Design review of a nanobody against a Parcubacteria Nudix hydrolase

The binder covers a largely hydrophobic surface of a Nudix hydrolase domain-containing protein from the Parcubacteria group. The patch spans several strands and the C-terminal tail, with charged side chains around it.

Target sequence: MVERKNCKRIVVIAAITPEKEIILEKIFRVPFKDYIIELPAGLMDIEGESEESAAKRELLEETGYAIDEMLFLDAGPFNTGLLKDELAIYLGLNARKIKEPELESSEDLTVIKVPLKNLLNFLATSRLKHDIKIPAVLAHLAARGLFI

Starting nanobody: QVQLVESGGGLVQAGGSLRLSCAVSGRIFRILQMGWFRQAPGKEREFVATIWWSDGSTLYADSVKGRFTISRDTAKNMVFLQMNSLKIEDTALYYCAVAAIIEGDSDSRRVLASYWGQGTQVTVSS

Backbone model:
């Protein structure tokens, strides 16, 4: 049966506002001793939950944003030398903030919004490192349908 | 399947105008964005203009700003490119493109897909 998701599956969300901004996170990562720019993400740790439902839930909890539409972009492993875990990347459209984030006390995370047209320049000129999935999302948008 | 049909290309003198049209047909759940690209002989395809379907917001390549205008007719699923003050450098094969949500073959998973037309030739003479 291939319809059920592995509980070690990670959902990653590229959420886009009506103003064509992508929602990113500035999050403190202990191994790097610094903040990293990342996409919202979380584990699929609820039995029976679909990837779409998990993506909406994680985005809302981490950022306070709700999404009208989730579109599948890609899925696969991300650390094949070390982990069997896989992730799925979703594009969320018409993201809007409906509440404040529900962060755990151990989380140091700030939501930032970046216009899509400025995203590559923002990443290139930022002092902070960024998760490589962010430019990968832009490549998927270019290849699969959103023209920037 | 999804088909895009461009029209309105042709031969025009420098300084003149042309209006390109593109109609989209086929199984589409929703159009997100349409746009125009062009390719001159021996050159890479380049972006010209795009328009978001929901709110009509636009983006233009620097080389065409102020001269070209993209517009849409949401009722007819059409996009247009009004090209004014044409230059010899605008000579190219112009492609229409759509970014759309379609339903996949299995279990109604919705995915982002893009489709391209065959192109319409614009030739600007001196």
């Amino acid at each position: 049966m291939v319809e059920r998701k592995n509980c070690k599956r990670i959902v990653v969300i590229a959420a886009i506002t009506p103003e064509k901004e992508i929602i990113l996170e500035k999050i403190f990562r202990v191994p790097f001793k610094d903040y990293i720019i990342e996409l919202p993400a979380g584990l699929m740790d609820i039995e029976g939950e679909s990837e779409e439902s998990a993506a909406k839930r994680e985005l809302l909890e981490e950022t306070g944003y709700a999404i009208d539409e989730m579109l599948f972009l890609d899925a696969g492993p991300f650390n094949t030398g070390l982990l069997k875990d896989e992730l799925a990347i979703y594009l969320g459209l018409n993201a809007r903030k409906i509440k404040e984030p529900e962060l755990e006390s151990s989380e140091d995370l700030t939501v930032i919004k970046v216009p899509l047209k400025n995203l590559l320049n923002f990443l290139a000129t930022s002092r902070l490192k960024h998760d490589i999935k962010i430019p990968a999302v832009l490549a998927h948008l270019a290849a699969r349908g959103l023209f920037i | 399947q999804v088909q895009l049909v461009e029209s309105g290309g042709g031969l025009v003198q420098a300084g003149g105008s042309l209006r390109l049209s593109c109609a989209v047909s086929g199984r589409i759940f929703r159009i997100l964005q349409m746009g125009w690209f062009r390719q001159a002989p021996g050159k890479e395809r380049e972006f010209v203009a795009t328009i978001w379907w929901s709110d009509g917001s636009t983006l233009y390549a620097d080389s065409v700003k102020g001269r070209f205008t993209i517009s849409r007719d949401t009722a007819k699923n059409m996009v247009f490119l009004q090209m004014n003050s044409l230059k010899i450098e605008d000579t190219a094969l112009y492609y229409c493109a759509v970014a759309a949500i379609i339903e996949g073959d299995s279990d109604s998973r919705r995915v982002l897909a893009s489709y391209w037309g065959q192109g319409t030739q614009v030739t600007v003479s001196s």

Numbering is sequential along each chain and follows no antibody scheme. The target's strands supply L71, F72 and L93, its tail supplies G145, L146, F147 and I148, and the nearby charges are K20, E51, E69 and R144. All structures and binding outcomes here are computed predictions, and none comes from an assay. Each round applies one or more swaps to the baseline, the best design so far.

1. V98L, R109T and V111L change CDR3, where R109 forms a salt bridge with target E51 and rests on F72, while V98 and V111 graze target F147 and F72, respectively. Adding these swaps is predicted to weaken binding. The variant cannot be placed reliably on the target. Losing the salt bridge may contribute, but the swaps are not tested separately.

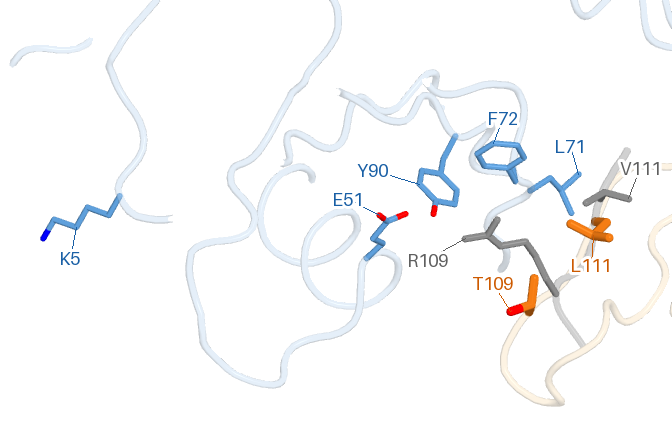
R109T and V111L near target E51, F72 and Y90, with old side chains in gray, new ones in orange and target residues in blue. The close-ups each come from a single predicted structure, whose polar contacts are dashed; some don't hold up in repeat predictions, and the text doesn't count them.

2. T50W, W52F and S57D in CDR2 accompany V111L. Binder W52 lies against target K20 and L146, while T50, S57 and V111 brush target F147, K20 and F72, respectively. The result is likely a far poorer binder than the baseline, with no dependable model of the complex. One possibility is that tryptophan at 50 crowds the target's tail.

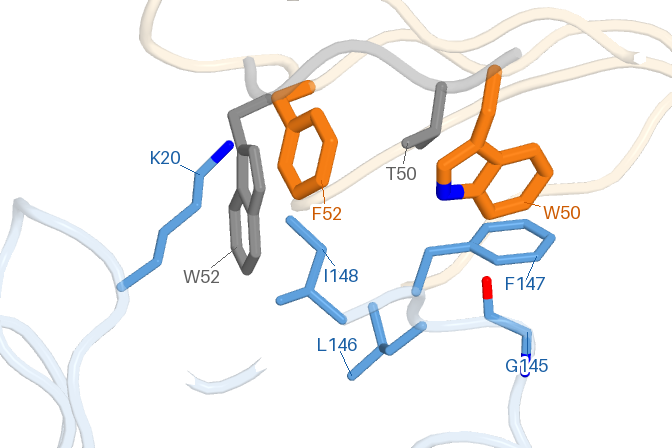
W52F and T50W beside target K20, L146 and F147.

3. F29I changes CDR1, and I101F and L112Y change CDR3. F29 skims target E69, I101 contacts target L71, and L112 meets target R144 and L146. Computationally, this binder compares very unfavorably with the baseline. Its position is uncertain, though two new aromatic rings may be too bulky where aliphatic side chains fit.

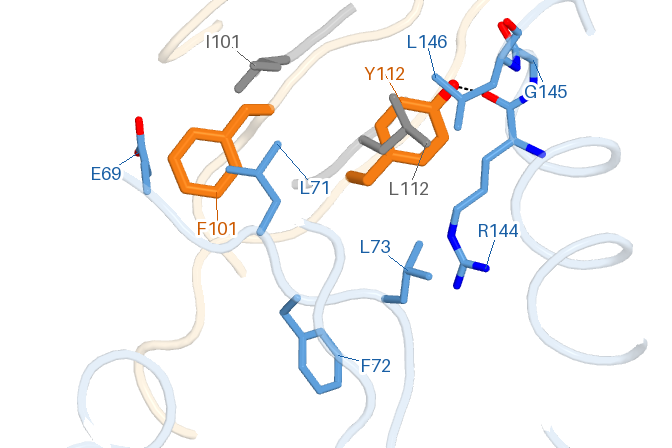
L112Y and I101F with target L71, R144 and L146.

4. L59W in CDR2 joins A97F, R109I and L112S in CDR3. L59 grazes target I148, A97 touches target F147, R109 engages target E51 and F72, and L112 covers target R144 and L146. These swaps are expected to make binding much weaker. No clear complex emerges, plausibly because the set removes a charge pair and a hydrophobic contact while adding bulk near the tail.

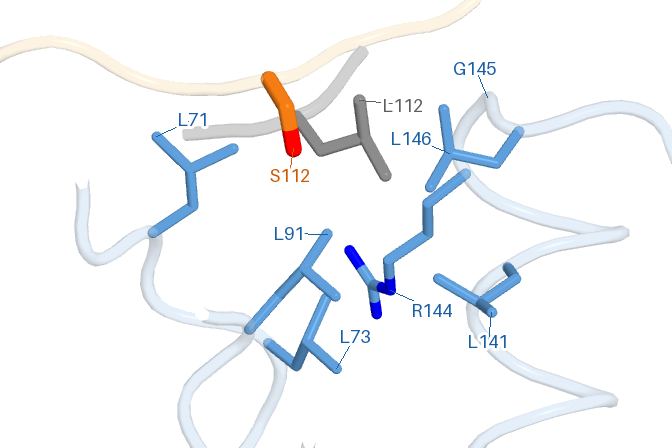
L112S, laid onto the baseline's pose, near target L71, R144 and L146.

5. S114P replaces a CDR3 serine whose backbone hydrogen-bonds to the backbone of target R144. The prediction is a far better binder, and it becomes the baseline. Proline rests against R144 in place of that bond, and binder Q33 gains contact with target L146. Binder A97 and A99 lose target F147, and L112 loses target L146. The ring probably helps by stiffening the loop and offering a nonpolar face to the arginine's aliphatic stem.

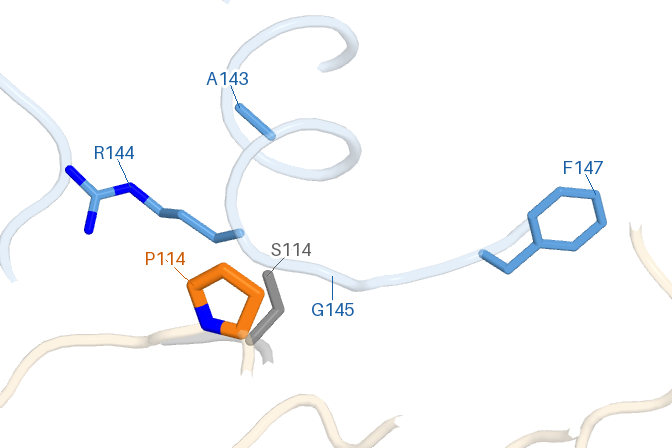
S114P beside target A143, R144 and G145.

6. L32I, D55E and R109K make one conservative swap in each CDR. L32 contacts target L93 and L146, D55 pairs with target K20, and R109 engages target E51 and F72. In the calculation, this binder compares favorably with the baseline, and all three swaps carry forward. I32 and E55 keep the same partners, but K109 finds no stable one, and binder R110 loses a backbone hydrogen bond to target F72. Binder W52 gains target I148 and L112 regains target L146, so better packing around the tail may outweigh the losses.

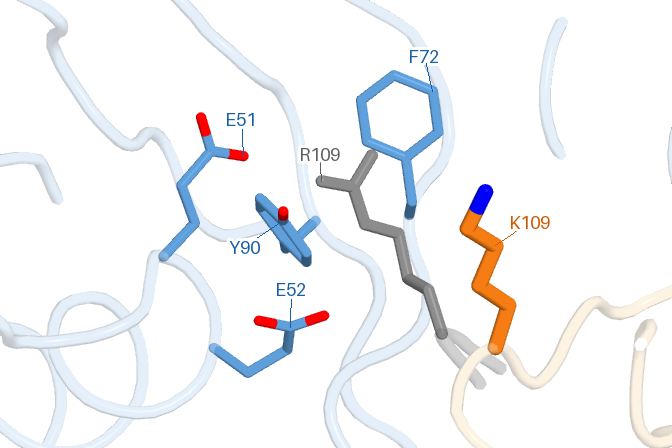
R109K near target E51, F72 and Y90.

7. T50V and S57R in CDR2 come with A99L and A113D in CDR3. A99 sits against target G145 and L146, T50 and A113 skim target F147 and R144, respectively, and S57 has no lasting contact. Adding them should greatly weaken predicted binding. The model settles on no clear placement, perhaps because leucine overfills the space beside the tail.

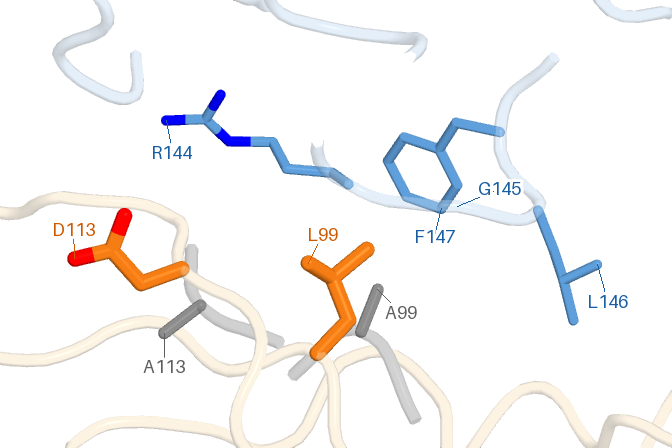
A99L and A113D with target R144, G145 and L146.

8. R30I replaces the CDR1 arginine that forms a salt bridge with target E69. This is likely a much poorer binder than the baseline. Isoleucine hardly reaches E69, although binder S54 gains a hydrogen bond to target N94 and K109 gains contact with target F72. Since the swap stands alone, the lost charge pair is the most probable cause.

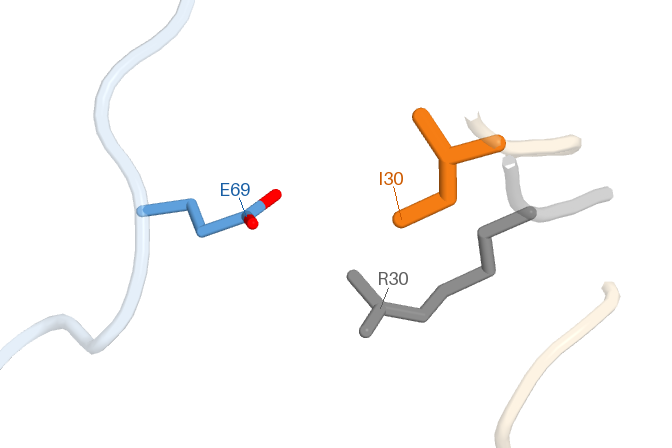
R30I beside target E69.

9. F29L, I101V, R110L and L112I span CDR1 and CDR3. F29 touches target E69, and R110 forms a salt bridge with it. I101 meets target L71, while L112 contacts target R144 and L146 and makes a backbone hydrogen bond to R144. Computed binding improves on the baseline, and all four swaps are kept. L110 lies against target E69 and L71 and restores the backbone hydrogen bond with F72. I112 keeps its hold on target R144 and trades L146 for L71. V101 stays on target L71, L29 disengages, and binder K109 and V111 settle against target F72. The gain plausibly comes from CDR3 fitting more closely along this hydrophobic strand.

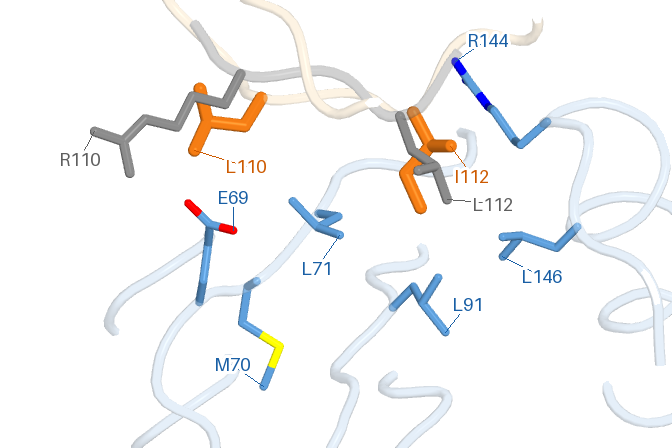
L112I and R110L among target E69, L71 and R144.

10. S54G removes a CDR2 side chain that only brushes target N94. The swap should leave predicted binding about the same, and the baseline keeps serine. Glycine makes no lasting contact, which suggests that this edge of the interface contributes little.

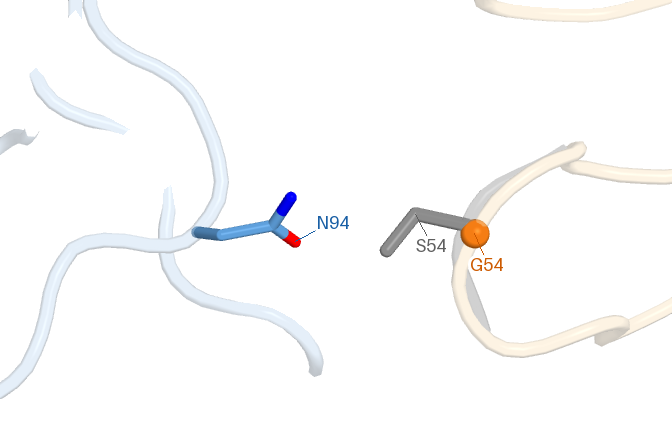
S54G near target N94.

11. E55Y, S57R and P114Y alter CDR2 and CDR3. E55 pairs with target K20, S57 grazes the same lysine, and P114 rests on target R144. The expected result is a far poorer binder than the baseline. No trustworthy pose is found. Removing an acid and adding a base beside K20 may hurt, as may giving up the proline.

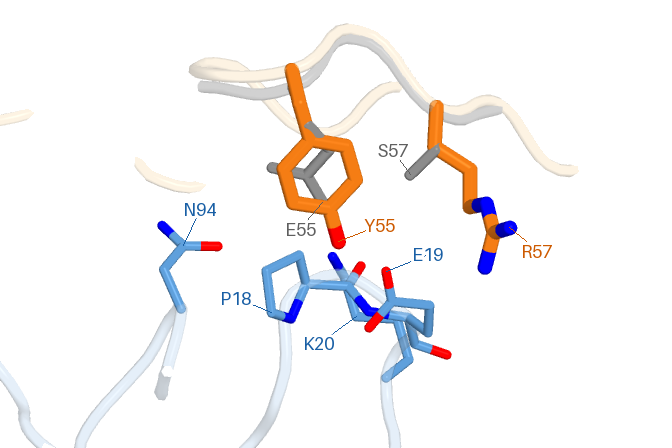
E55Y and S57R, laid onto the baseline's pose, near target E19 and K20.

12. I32L, E55D, K109R and I112L restore four starting residues. In the baseline, I32 contacts target L93 and L146, E55 pairs with target K20, and I112 meets target L71 and R144. K109 now forms a salt bridge with target E51, touches F72 and hydrogen-bonds to Y90. Computationally, the variant binds far less favorably. L32 and D55 keep their partners and Q33 gains target L146, but L112 shifts from target L71 to L146. R109 keeps target E51 and F72, loses Y90 and approaches target R9. Charge repulsion and poorer coverage of L71 are both plausible costs.

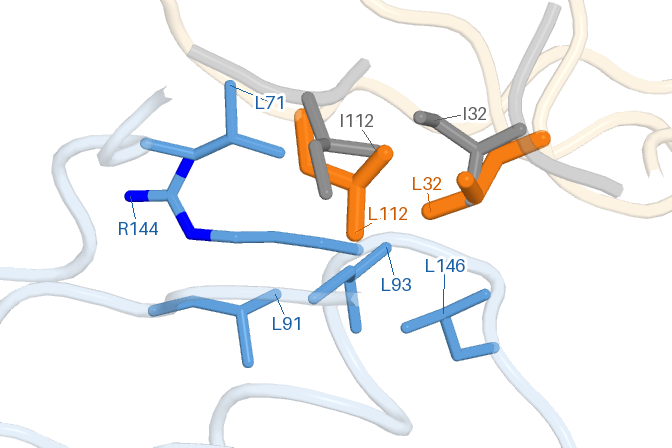
I112L and I32L with target L71, L93, R144 and L146.

13. L59F, I112W and P114D replace side chains that contact target F147 (L59), L71 (I112) and R144 (I112 and P114). Adding them is predicted to weaken binding sharply. W112 leaves target L71 for L91 and F147 while holding R144, and F59 and D114 make only glancing contacts. Binder I32 and W52 lose target L146, which Q33 and framework F37 pick up, and F37 loses target F147. The large indole may disturb the seating of the tail, although the proline is also gone.

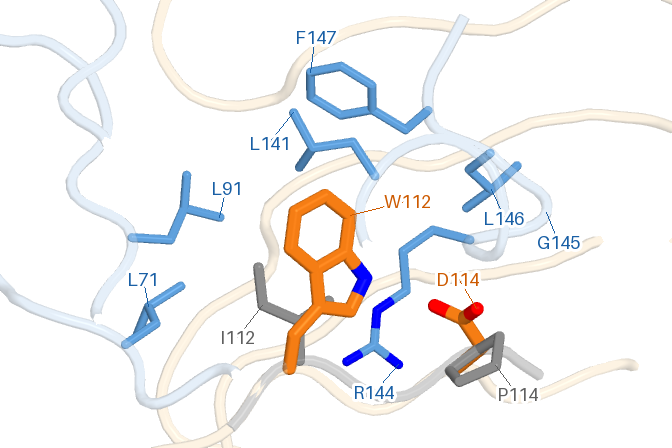
I112W and P114D among target L91, R144 and F147.

14. V111A shortens a CDR3 side chain that lies against target F72. The variant is likely a much poorer binder than the baseline. Alanine scarcely reaches the ring, and binder K109 loses its hydrogen bond to target Y90 and comes near target R9. Valine therefore seems both to cover F72 and to help position the lysine.

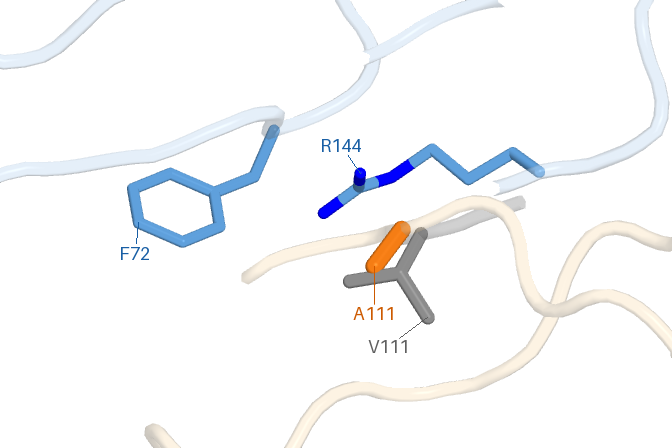
V111A with target F72 and R144.

15. Q33N in CDR1 accompanies L110I, I112L and P114I. Q33 touches target F147 and hydrogen-bonds to its backbone, L110 runs along target E69, L71 and F72, I112 meets target L71 and R144, and P114 also meets R144. Modelled binding falls far below the baseline, and the complex is poorly defined. Asparagine may be too short for the hydrogen bond, and the CDR3 swaps change shape even though they remain hydrophobic.

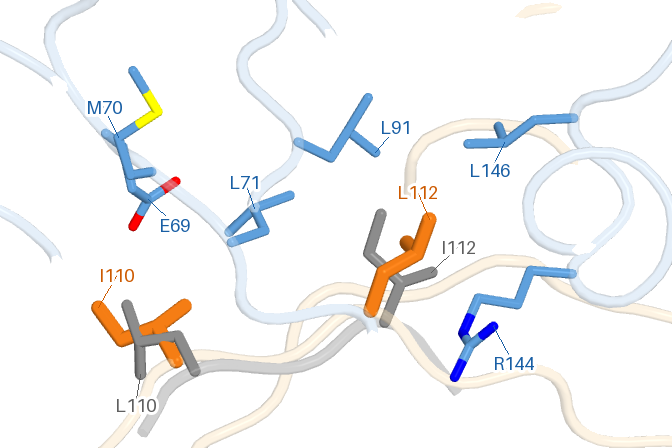
I112L and L110I near target E69, L71 and R144.

16. I112Y alone replaces the isoleucine lying against target L71 and R144. The swap is expected to make binding much weaker. No convincing placement remains, which suggests that a large ring with a polar tip fits this site poorly.

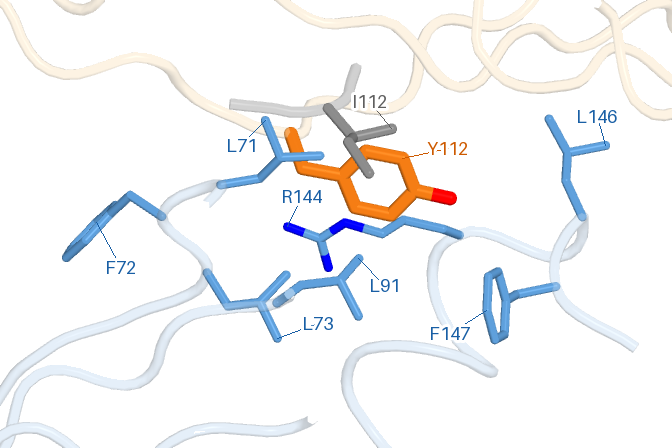
I112Y among target L71, L91, R144 and L146.

17. I32T, V111S and P114D introduce polar side chains. I32 covers target L93 and L146, V111 covers target F72, and P114 rests on target R144. The prediction is a far poorer binder than the baseline, without a reliable pose. Lost nonpolar packing is the likely cause, and any attraction between aspartate and R144 appears not to compensate.

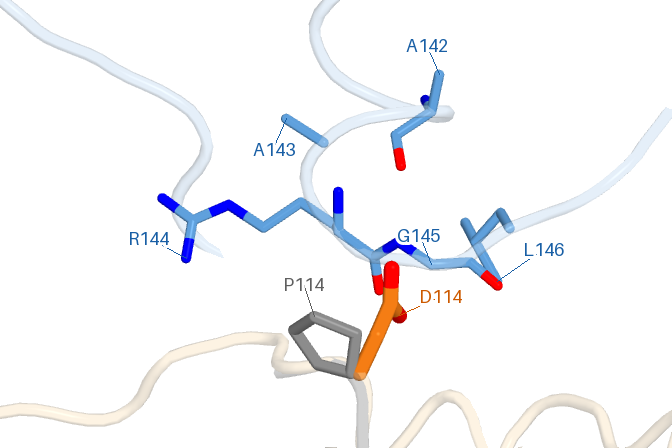
P114D, laid onto the baseline's pose, near target A143, R144 and G145.

18. R30Y, Q33E, E55D and I112F touch all three CDRs. R30 and E55 pair with target E69 and K20, respectively, Q33 hydrogen-bonds to target F147, and I112 meets target L71 and R144. Computationally, this binder compares very unfavorably with the baseline. Its contacts cannot be assigned, but the missing arginine recalls round 8, and the ring at 112 recalls round 16.

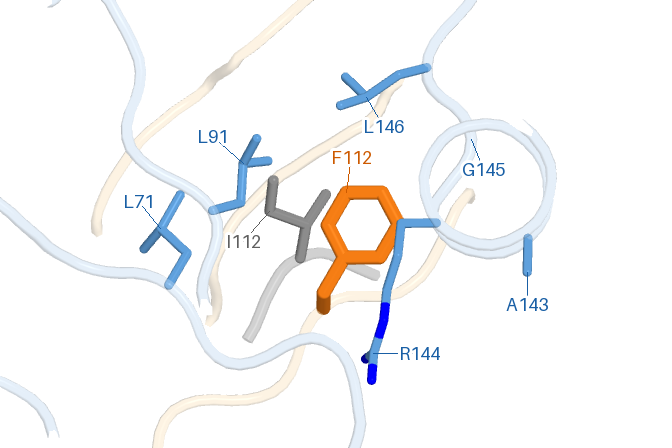
I112F, laid onto the baseline's pose, near target L71, L91 and R144.

The best design is the baseline set in round 9, which carries F29L, L32I, D55E, I101V, R109K, R110L, L112I and S114P. It is predicted to bind far better than the starting nanobody, and its interface is modelled with confidence.

Final nanobody: QVQLVESGGGLVQAGGSLRLSCAVSGRILRIIQMGWFRQAPGKEREFVATIWWSEGSTLYADSVKGRFTISRDTAKNMVFLQMNSLKIEDTALYYCAVAAVIEGDSDSKLVIAPYWGQGTQVTVSS

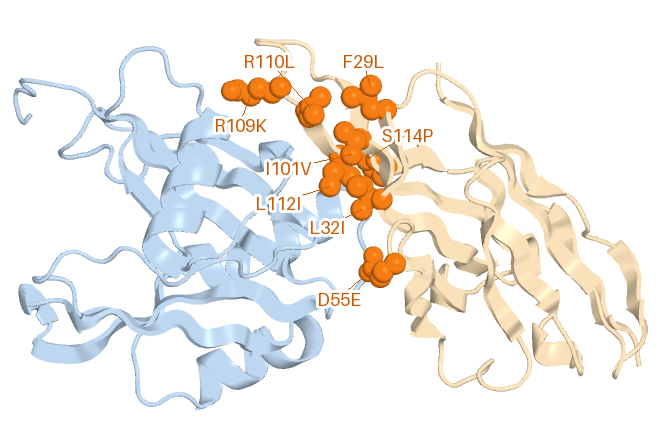
The whole final complex, with the target in pale blue, the binder in pale orange and the side chains that differ from the start as orange spheres.

The predictions favor a binder that lays compact nonpolar side chains along target L71, F72 and R144. Here these are binder V101, L110, V111, I112 and P114, with single swaps supporting the last three. The target's tail is held by binder I32, Q33, W52, L59 and a small A99, together with framework F37 and F47. This calls for a hydrophobic cradle with a polar side chain at 33 that reaches the target's backbone.

Around that core, the predictions favor complementary charges: binder R30 for target E69, E55 for target K20, and K109 for target E51. Only R30 is tested alone. They argue against removing that arginine, putting an aromatic ring at 112 or shrinking 111. Less directly, they also disfavor replacing the proline, crowding the tail or making the packing positions polar.